# Mutating a minibinder against an Amycolatopsis DUF732 domain-containing protein

The target is a DUF732 domain-containing protein from Amycolatopsis.

Target sequence: MNRTIARATGAAVVLAGLMTLAPSVASAEETRAFLGTTVEKTSASAKRTALQQAYDHASAYGYTQDQCVIIHLYSVKISFVMYRGEAGIHCTK

Starting binder, the first reference: MTPRIQRIMRRQLTLLIRQGLPSARNLETLFDYLLDQQLGGRPPSPRQRRRVRREFRRFRLRFARQYARRYGSRSASFQEFVRNVRGFQ

Structure prediction before any mutation:
Amino acid sequence: MNRTIARATGAAVVLAGLMTLAPSVASAEETRAFLGTTVEKTSASAKRTALQQAYDHASAYGYTQDQCVIIHLYSVKISFVMYRGEAGIHCTK
Amino acid sequence: MTPRIQRIMRRQLTLLIRQGLPSARNLETLFDYLLDQQLGGRPPSPRQRRRVRREFRRFRLRFARQYARRYGSRSASFQEFVRNVRGFQ
Repeated sequence: MNRTIARATGAAVVLAGLMTLAPSVASAEETRAFLGTTVEKTSASAKRTALQQAYDHASAYGYTQDQCVIIHLYSVKISFVMYRGEAGIHCTK
Repeated sequence: MTPRIQRIMRRQLTLLIRQGLPSARNLETLFDYLLDQQLGGRPPSPRQRRRVRREFRRFRLRFARQYARRYGSRSASFQEFVRNVRGFQ
């Protein structure tokens, strides 16, 4: 669960009332970031599972996978047999 | 490239441009993700990677023309996208 980003619901009302030409500001008010991190036995599995975890977090806030852009997705070998995967997505309504 | 991968790429590129995030790094991340999806997690050979990279670049250039026809070409974000796609080799 990405707890730090979900509190911006009031901003949508401002957008409806202010058709005033700040498209980047309007977009930012409905954009939320979500993170995933996992440990798996392969690099590919670590990345896939981390990304799925990020999408699951976003789903809890009402974002669908097709509303989200992948900002980072990588893995790091942490032992002979383990990889840590990290994923970050930005989701917009 | 499959229809599924094409749909995902169009959606992701549109969102990247709208959010002001069409950096070369983000385009590369998207390429690696979709390449992995296309290959079912199998690692690509260098030849396969180069071939798919060319296919994706051609698709992204076509997308850019379509995007410009529908939405115009004046935004700084779109111009950044085009620069980065042209350098995507």

All structures and binding changes here are computed predictions, not laboratory measurements.

## R18E

Q: Is R18E likely to harm binding?

A: No, it is predicted to help greatly. Neither arginine nor glutamate at this helix 1 position keeps in touch with the target. Elsewhere, binder Gln12 gains contact with target Ile70, binder Thr29 with target Ile71, and binder Asp36 forms a salt bridge with target Lys47. Trimming the arginine-rich binder's positive charge may help indirectly. This mutant becomes the reference.

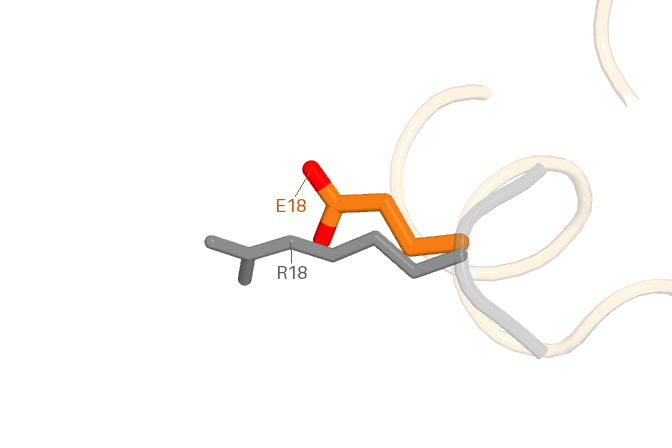
R18E, with the old side chain gray and the new one orange; target residues, blue in these close-ups, are too distant to appear. Here and below, any dashes link polar atoms that lie close in one sampled model; only those that persist from model to model count as bonds in the text.

## I8F

Q: Does I8F strengthen the binder's hold on the target?

A: No, predicted binding stays roughly where it was. In helix 1, Ile8 makes no lasting contact, whereas the larger Phe8 reaches target Ile70. Binder Gln12 loses its packing against that same residue, so the changes may cancel. The reference stands.

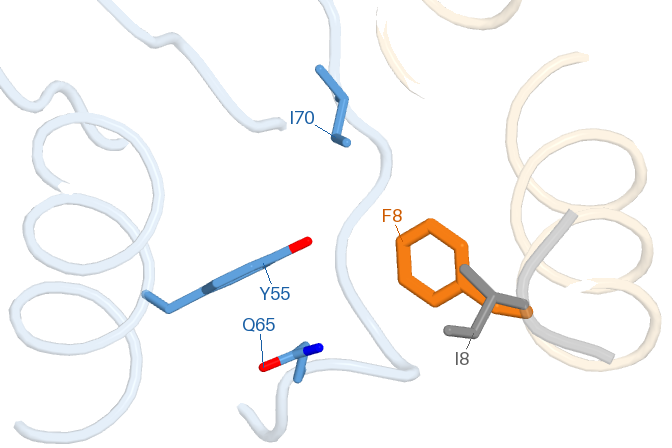
I8F with target Tyr55, Gln65 and Ile70.

## R11Q

Q: True or false: compared with the reference, R11Q changes binding very little.

A: False; predicted binding deteriorates sharply. Arg11 in helix 1 hydrogen-bonds to the backbone of target Asp66, which Gln11 only grazes. Arginine's reach and positive charge probably suit this acidic spot. Binder Gln19 gains packing against target Thr92, but the mutation is dropped.

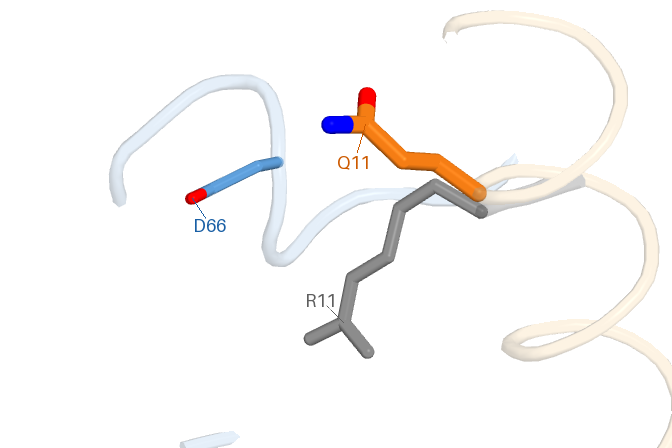
R11Q with target Asp66.

## I8F+T14N+N26Q

Q: With I8F+T14N+N26Q, would the complex be more or less stable?

A: Much less stable, the model predicts. Binder Phe8 meets target Gln65 and Ile70, while position 14, also in helix 1, stays off the interface. In helix 2, Asn26 only brushes target Ile71; Gln26 rests against it and hydrogen-bonds to its backbone, but binder Thr29 loses contact with it. No single mutation can be blamed from this mutant, and none is kept.

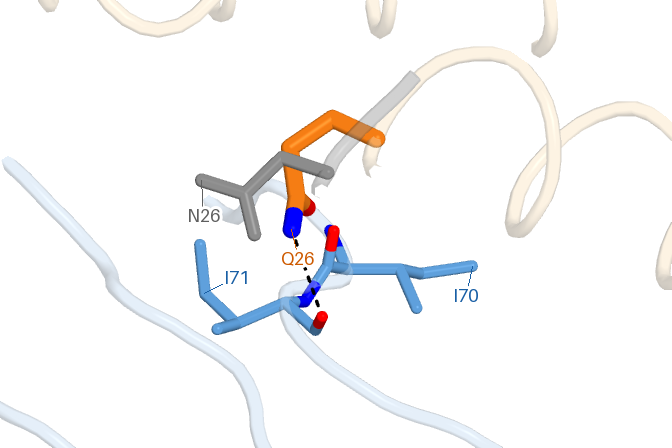
N26Q with target Ile70 and Ile71.

## I8F+N26Q+D32E

Q: Would I8F+N26Q+D32E outcompete the reference for the target?

A: No, it is predicted to lose badly. Binder Phe8 touches target Ile70, binder Gln26 again bonds to the target's Ile71 backbone, and position 32 in helix 2 makes no lasting contact either way. Binder Leu15, Thr29 and Tyr33 lose contact with target Gln67, Ile71 and Ile70, respectively. The new contacts seem to cost existing ones, and the reference stays.

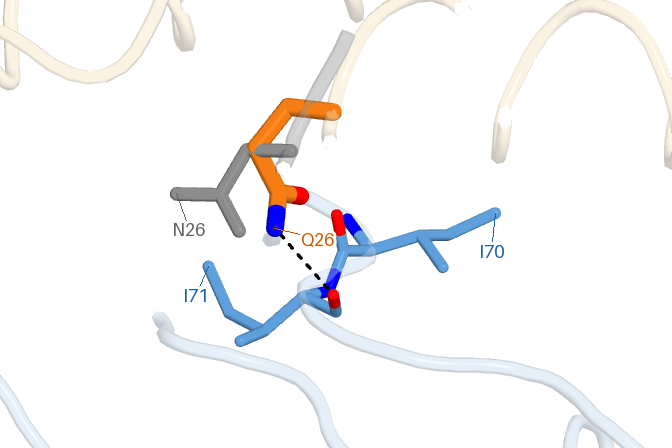
N26Q in this mutant, with target Ile70 and Ile71.

## R11Q+L16W+D36E

Q: Is R11Q+L16W+D36E likely to be harmful to binding?

A: Yes, the predicted harm is large. The model cannot place this mutant reliably, so its contacts are unknown. In the reference, binder Arg11 bonds to target Asp66, Leu16 in helix 1 lies against target Val69, and Asp36 in helix 2 pairs with target Lys47. R11Q may be enough to explain the loss, leaving the bulkier tryptophan and longer glutamate unjudged. All are discarded.

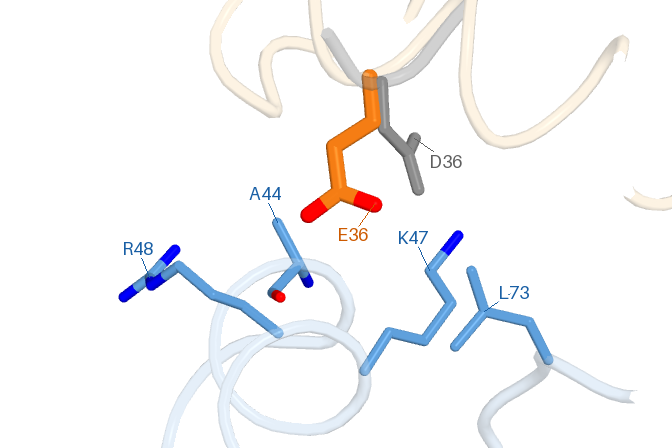
D36E, overlaid on the reference pose, with target Ala44, Lys47, Arg48 and Leu73.

## Y33L

Q: Does Y33L tighten the binder's grip?

A: No, predicted binding gets much weaker. Tyr33 in helix 2 covers a hydrophobic patch of target Leu51, Ile70 and Leu73. Leu33 only skims the last two, suggesting that a nonpolar side chain is insufficient without the ring's reach and breadth. Tyr33 stays.

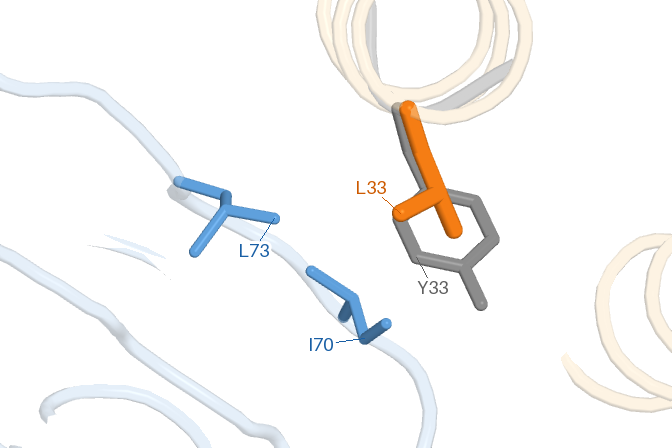
Y33L, with the old binder overlaid on the new pose, beside target Ile70 and Leu73.

## Y33V

Q: True or false: Y33V makes little difference to binding.

A: False; predicted binding falls steeply. Binder Val33 keeps contact with target Ile70 but loses Leu51 and Leu73. A short, branched side chain apparently cannot span this patch, which lies across a target helix and strand. The reference is unchanged.

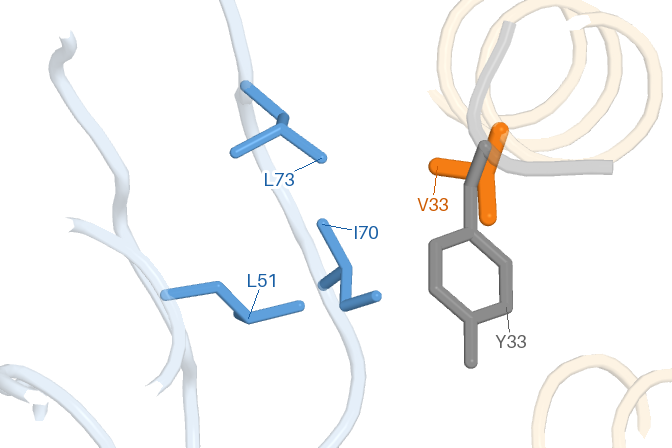
Y33V with target Leu51, Ile70 and Leu73.

## N26Q

Q: If N26Q alone went into the binder, would the complex be more or less stable?

A: Much less stable, by prediction. Binder Gln26 turns a glancing contact with target Ile71 into packing and a backbone hydrogen bond, while binder Gln12 loses contact with target Val69. The contacts hardly explain so large a drop, but N26Q could account for the earlier losses that include it. This mutant is set aside.

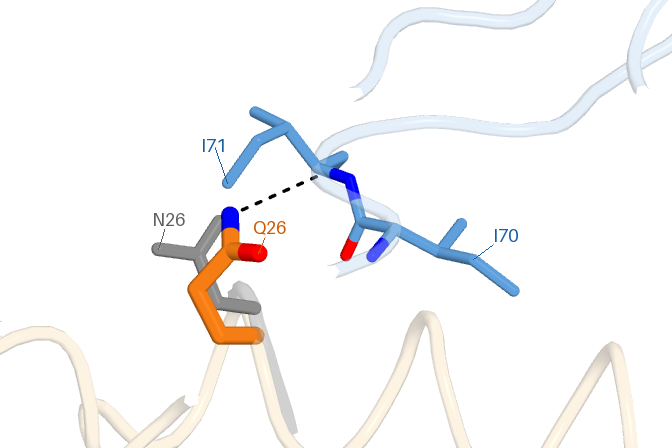
N26Q alone, with target Ile70 and Ile71.

## L15V

Q: Would the L15V mutant outcompete the reference?

A: No, it is expected to lose by a wide margin. Leu15 in helix 1 lies along target Gln67, Cys68 and Val69; the shorter Val15 misses Gln67. Binder Arg11 also loses its bond to target Asp66, although binder Gln19 gains packing against target Thr92. Leucine's length and greater preference for helices may both help seat this stretch, and it stays.

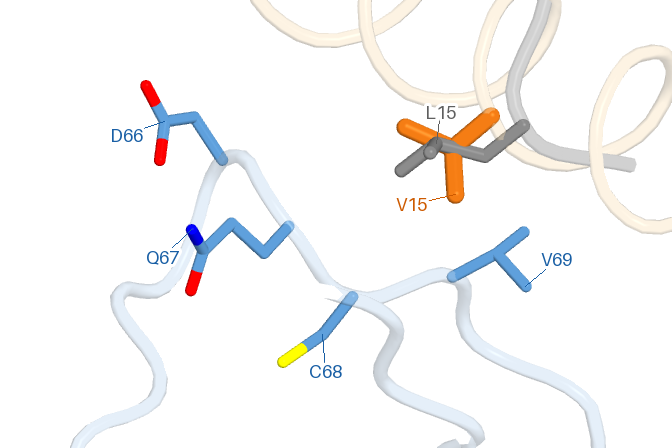
L15V with target Asp66, Gln67, Cys68 and Val69.

## I5Q+N26Q+S45T

Q: Is I5Q+N26Q+S45T likely to hurt binding?

A: Yes, it is predicted to hurt severely. Binder positions 5, in helix 1, and 45, in a loop, stay off the interface. Binder Gln26 again bonds to the target's Ile71 backbone, while binder Leu15 and Thr29 lose target Gln67 and Ile71, respectively. The outcome resembles N26Q alone, and nothing is carried forward.

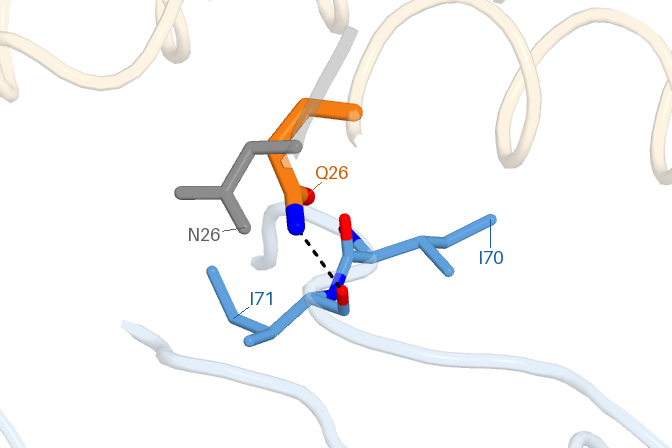
N26Q in this combination, with target Ile70 and Ile71.

## N26Q+T29I+R49E

Q: Does N26Q+T29I+R49E strengthen the hold on the target?

A: Yes, it strengthens predicted binding. In helix 2, Thr29 touches target Ile70, Ile71 and His72, whereas Ile29 settles against Ile71 alone, a natural hydrophobic pairing. Binder Gln26 now only skims the strand, without its backbone bond. Position 49 in helix 3 stays off the interface but turns negative.

Binder Arg11 trades its backbone bond with target Asp66 for a hydrogen bond to Gln65. Binder Arg4 meets target Arg48 despite their like charges, while binder Leu16 loses target Val69 and binder Gln19 its bond to target Thr92. Ile29 or Glu49 may offset the cost of Gln26, but neither is tested alone. This mutant becomes the reference.

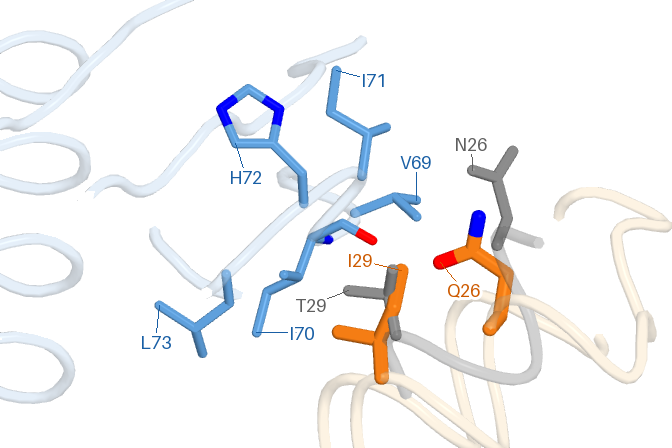
T29I and N26Q with target Val69, Ile70, Ile71, His72 and Leu73.

## R25L+Q37W+G40N

Q: True or false: R25L+Q37W+G40N leaves binding nearly unchanged.

A: False; predicted binding deteriorates greatly, and no dependable bound structure emerges. In the reference's helix 2, Arg25 hydrogen-bonds to the target's Ile71 backbone, and Gln37 to target Arg48 and the Ala44 backbone. Binder loop residue Gly40 brushes target Thr42 and Ala44. Losing polar bonds or adding bulk could be responsible. The reference stands.

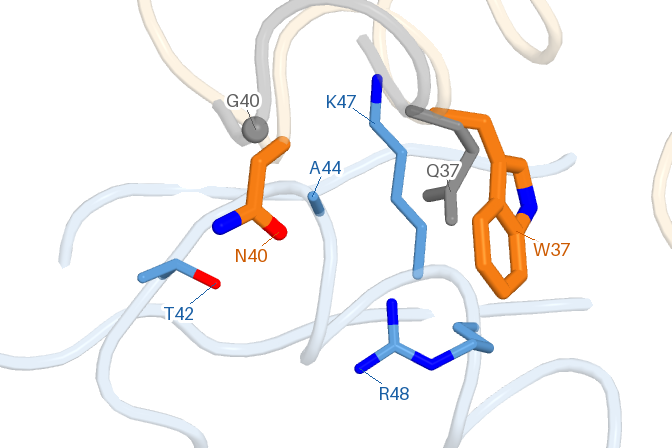
Q37W and G40N, overlaid on the reference pose, with target Thr42, Ala44, Lys47 and Arg48.

## Q26N+I29T+Q89N

Q: Would Q26N+I29T+Q89N make the complex more or less stable?

A: Less stable, in the model. Binder Asn26 rests against target Ile71, and binder Thr29 regains target Ile70 and His72 and bonds to the Ile71 backbone. Binder Arg11 switches its hydrogen bond from target Gln65 back to the Asp66 backbone. The binder's terminal position 89 stays off the interface.

Because Glu49 remains, the loss suggests that the Gln26 and Ile29 pair contributes, although Q89N is not separately tested. The reference keeps that pair.

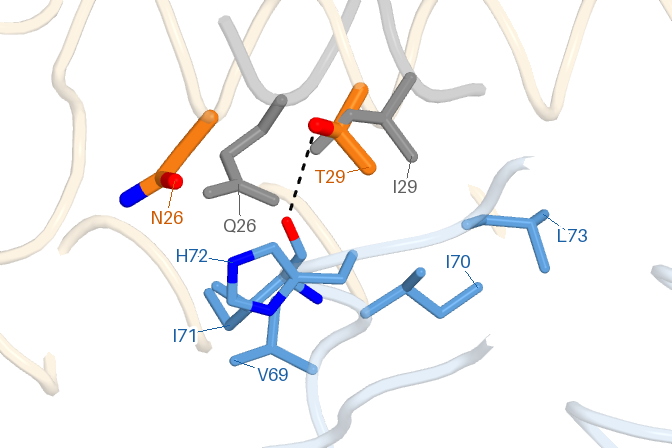
I29T and Q26N with target Val69, Ile70, Ile71, His72 and Leu73.

## G41E

Q: Would G41E outcompete the reference for the target?

A: No, it is predicted to fall far behind. Binder loop residue Gly41 skims target Ser43 and Ala44, whereas Glu41 hydrogen-bonds to target Thr42 and forms a salt bridge with Arg48. Binder Asp32 also pairs with target Lys47, while binder Arg4 and Arg11 lose their contact with target Arg48 and bond to Gln65, respectively. The attractive new contacts do not explain the loss; perhaps the loop needs glycine's backbone freedom. Gly41 stays.

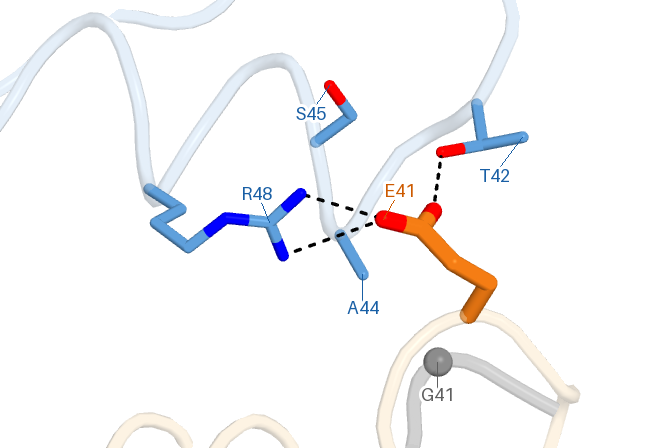
G41E, with the old binder overlaid on the new pose, beside target Thr42, Ala44, Ser45 and Arg48.

## I8L+R25Q+Y33T

Q: Is I8L+R25Q+Y33T likely to damage binding?

A: Yes, the predicted damage is large, and the mutant's placement is uncertain. In the reference, binder Ile8 brushes target Leu51 and Ile70, binder Arg25 bonds to target Ile71, and binder Tyr33 lies against target Lys47 and Leu73. A small Thr33 fits the earlier losses at that position, though the other mutations may contribute. None is kept.

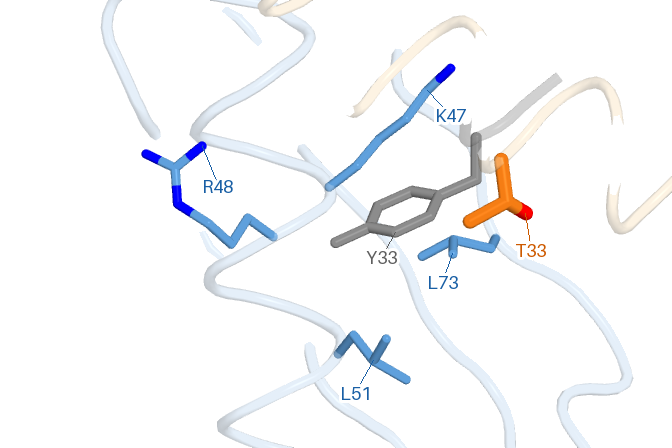
Y33T, overlaid on the reference pose, with target Lys47, Arg48, Leu51 and Leu73.

## Y33W+D36Y+Q37L

Q: Does Y33W+D36Y+Q37L strengthen binding?

A: No, predicted binding gets far weaker, with no trustworthy structure of the complex. Binder Asp36 loses the carboxylate that bonds to target Ser43 and Lys47, and binder Gln37 the amide that bonds to target Ala44 and Arg48. Hydrophobic replacements probably suit this polar helix poorly, so Trp33 cannot be judged separately. The reference stands.

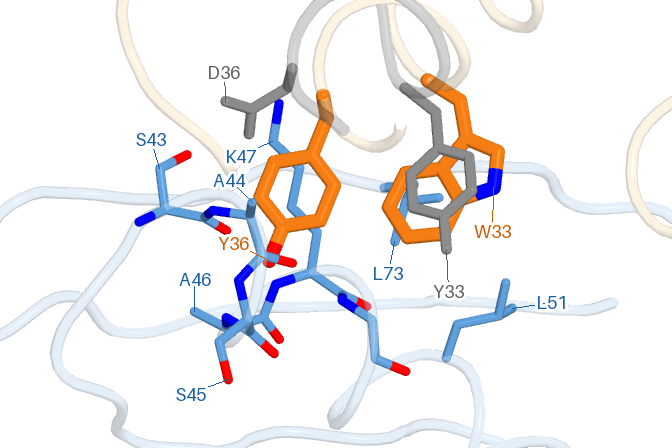
D36Y and Y33W, overlaid on the reference pose, with target residues including Ser43, Ala44, Lys47, Arg48 and Leu73.

## What the target wants from a binder

The best design carries R18E+N26Q+T29I+R49E. It is predicted to bind far better than the start, with a confidently modelled interface.

Final sequence: MTPRIQRIMRRQLTLLIEQGLPSARQLEILFDYLLDQQLGGRPPSPRQERRVRREFRRFRLRFARQYARRYGSRSASFQEFVRNVRGFQ

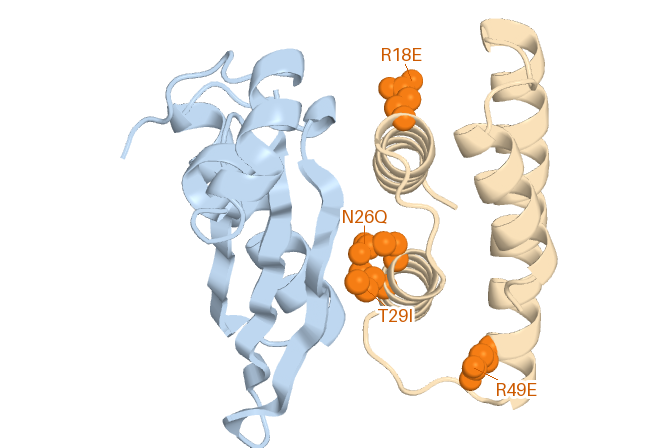
The final complex, with the target pale blue, the binder pale orange and side chains that differ from the start as orange spheres.

Along the target's Gln65 to Ile71 stretch, the predictions favor a long, positive Arg11 by Gln65 and Asp66, and a full-length Leu15 across Asp66 to Val69. Binder Gln12, never mutated, bonds to the target's Cys68 and Ile70 backbone, and binder Leu21 covers target Val69. At target Ile71, binder Arg25 supplies a backbone bond and Ile29 a hydrophobic partner.

At the target helix, they favor the binder's broad Tyr33 ring between Lys47 and the strand's Leu73. Acidic Asp36 and polar Gln37 complement target Ser43, Ala44, Lys47 and Arg48, although both are changed only in combinations. Off the interface, they favor Glu18 over arginine.

The predictions argue against shortening binder residues 11, 15 or 33, putting glutamate at 41, or introducing Gln26 while Thr29 remains. An extra hydrogen bond or salt bridge does not by itself mean better predicted binding.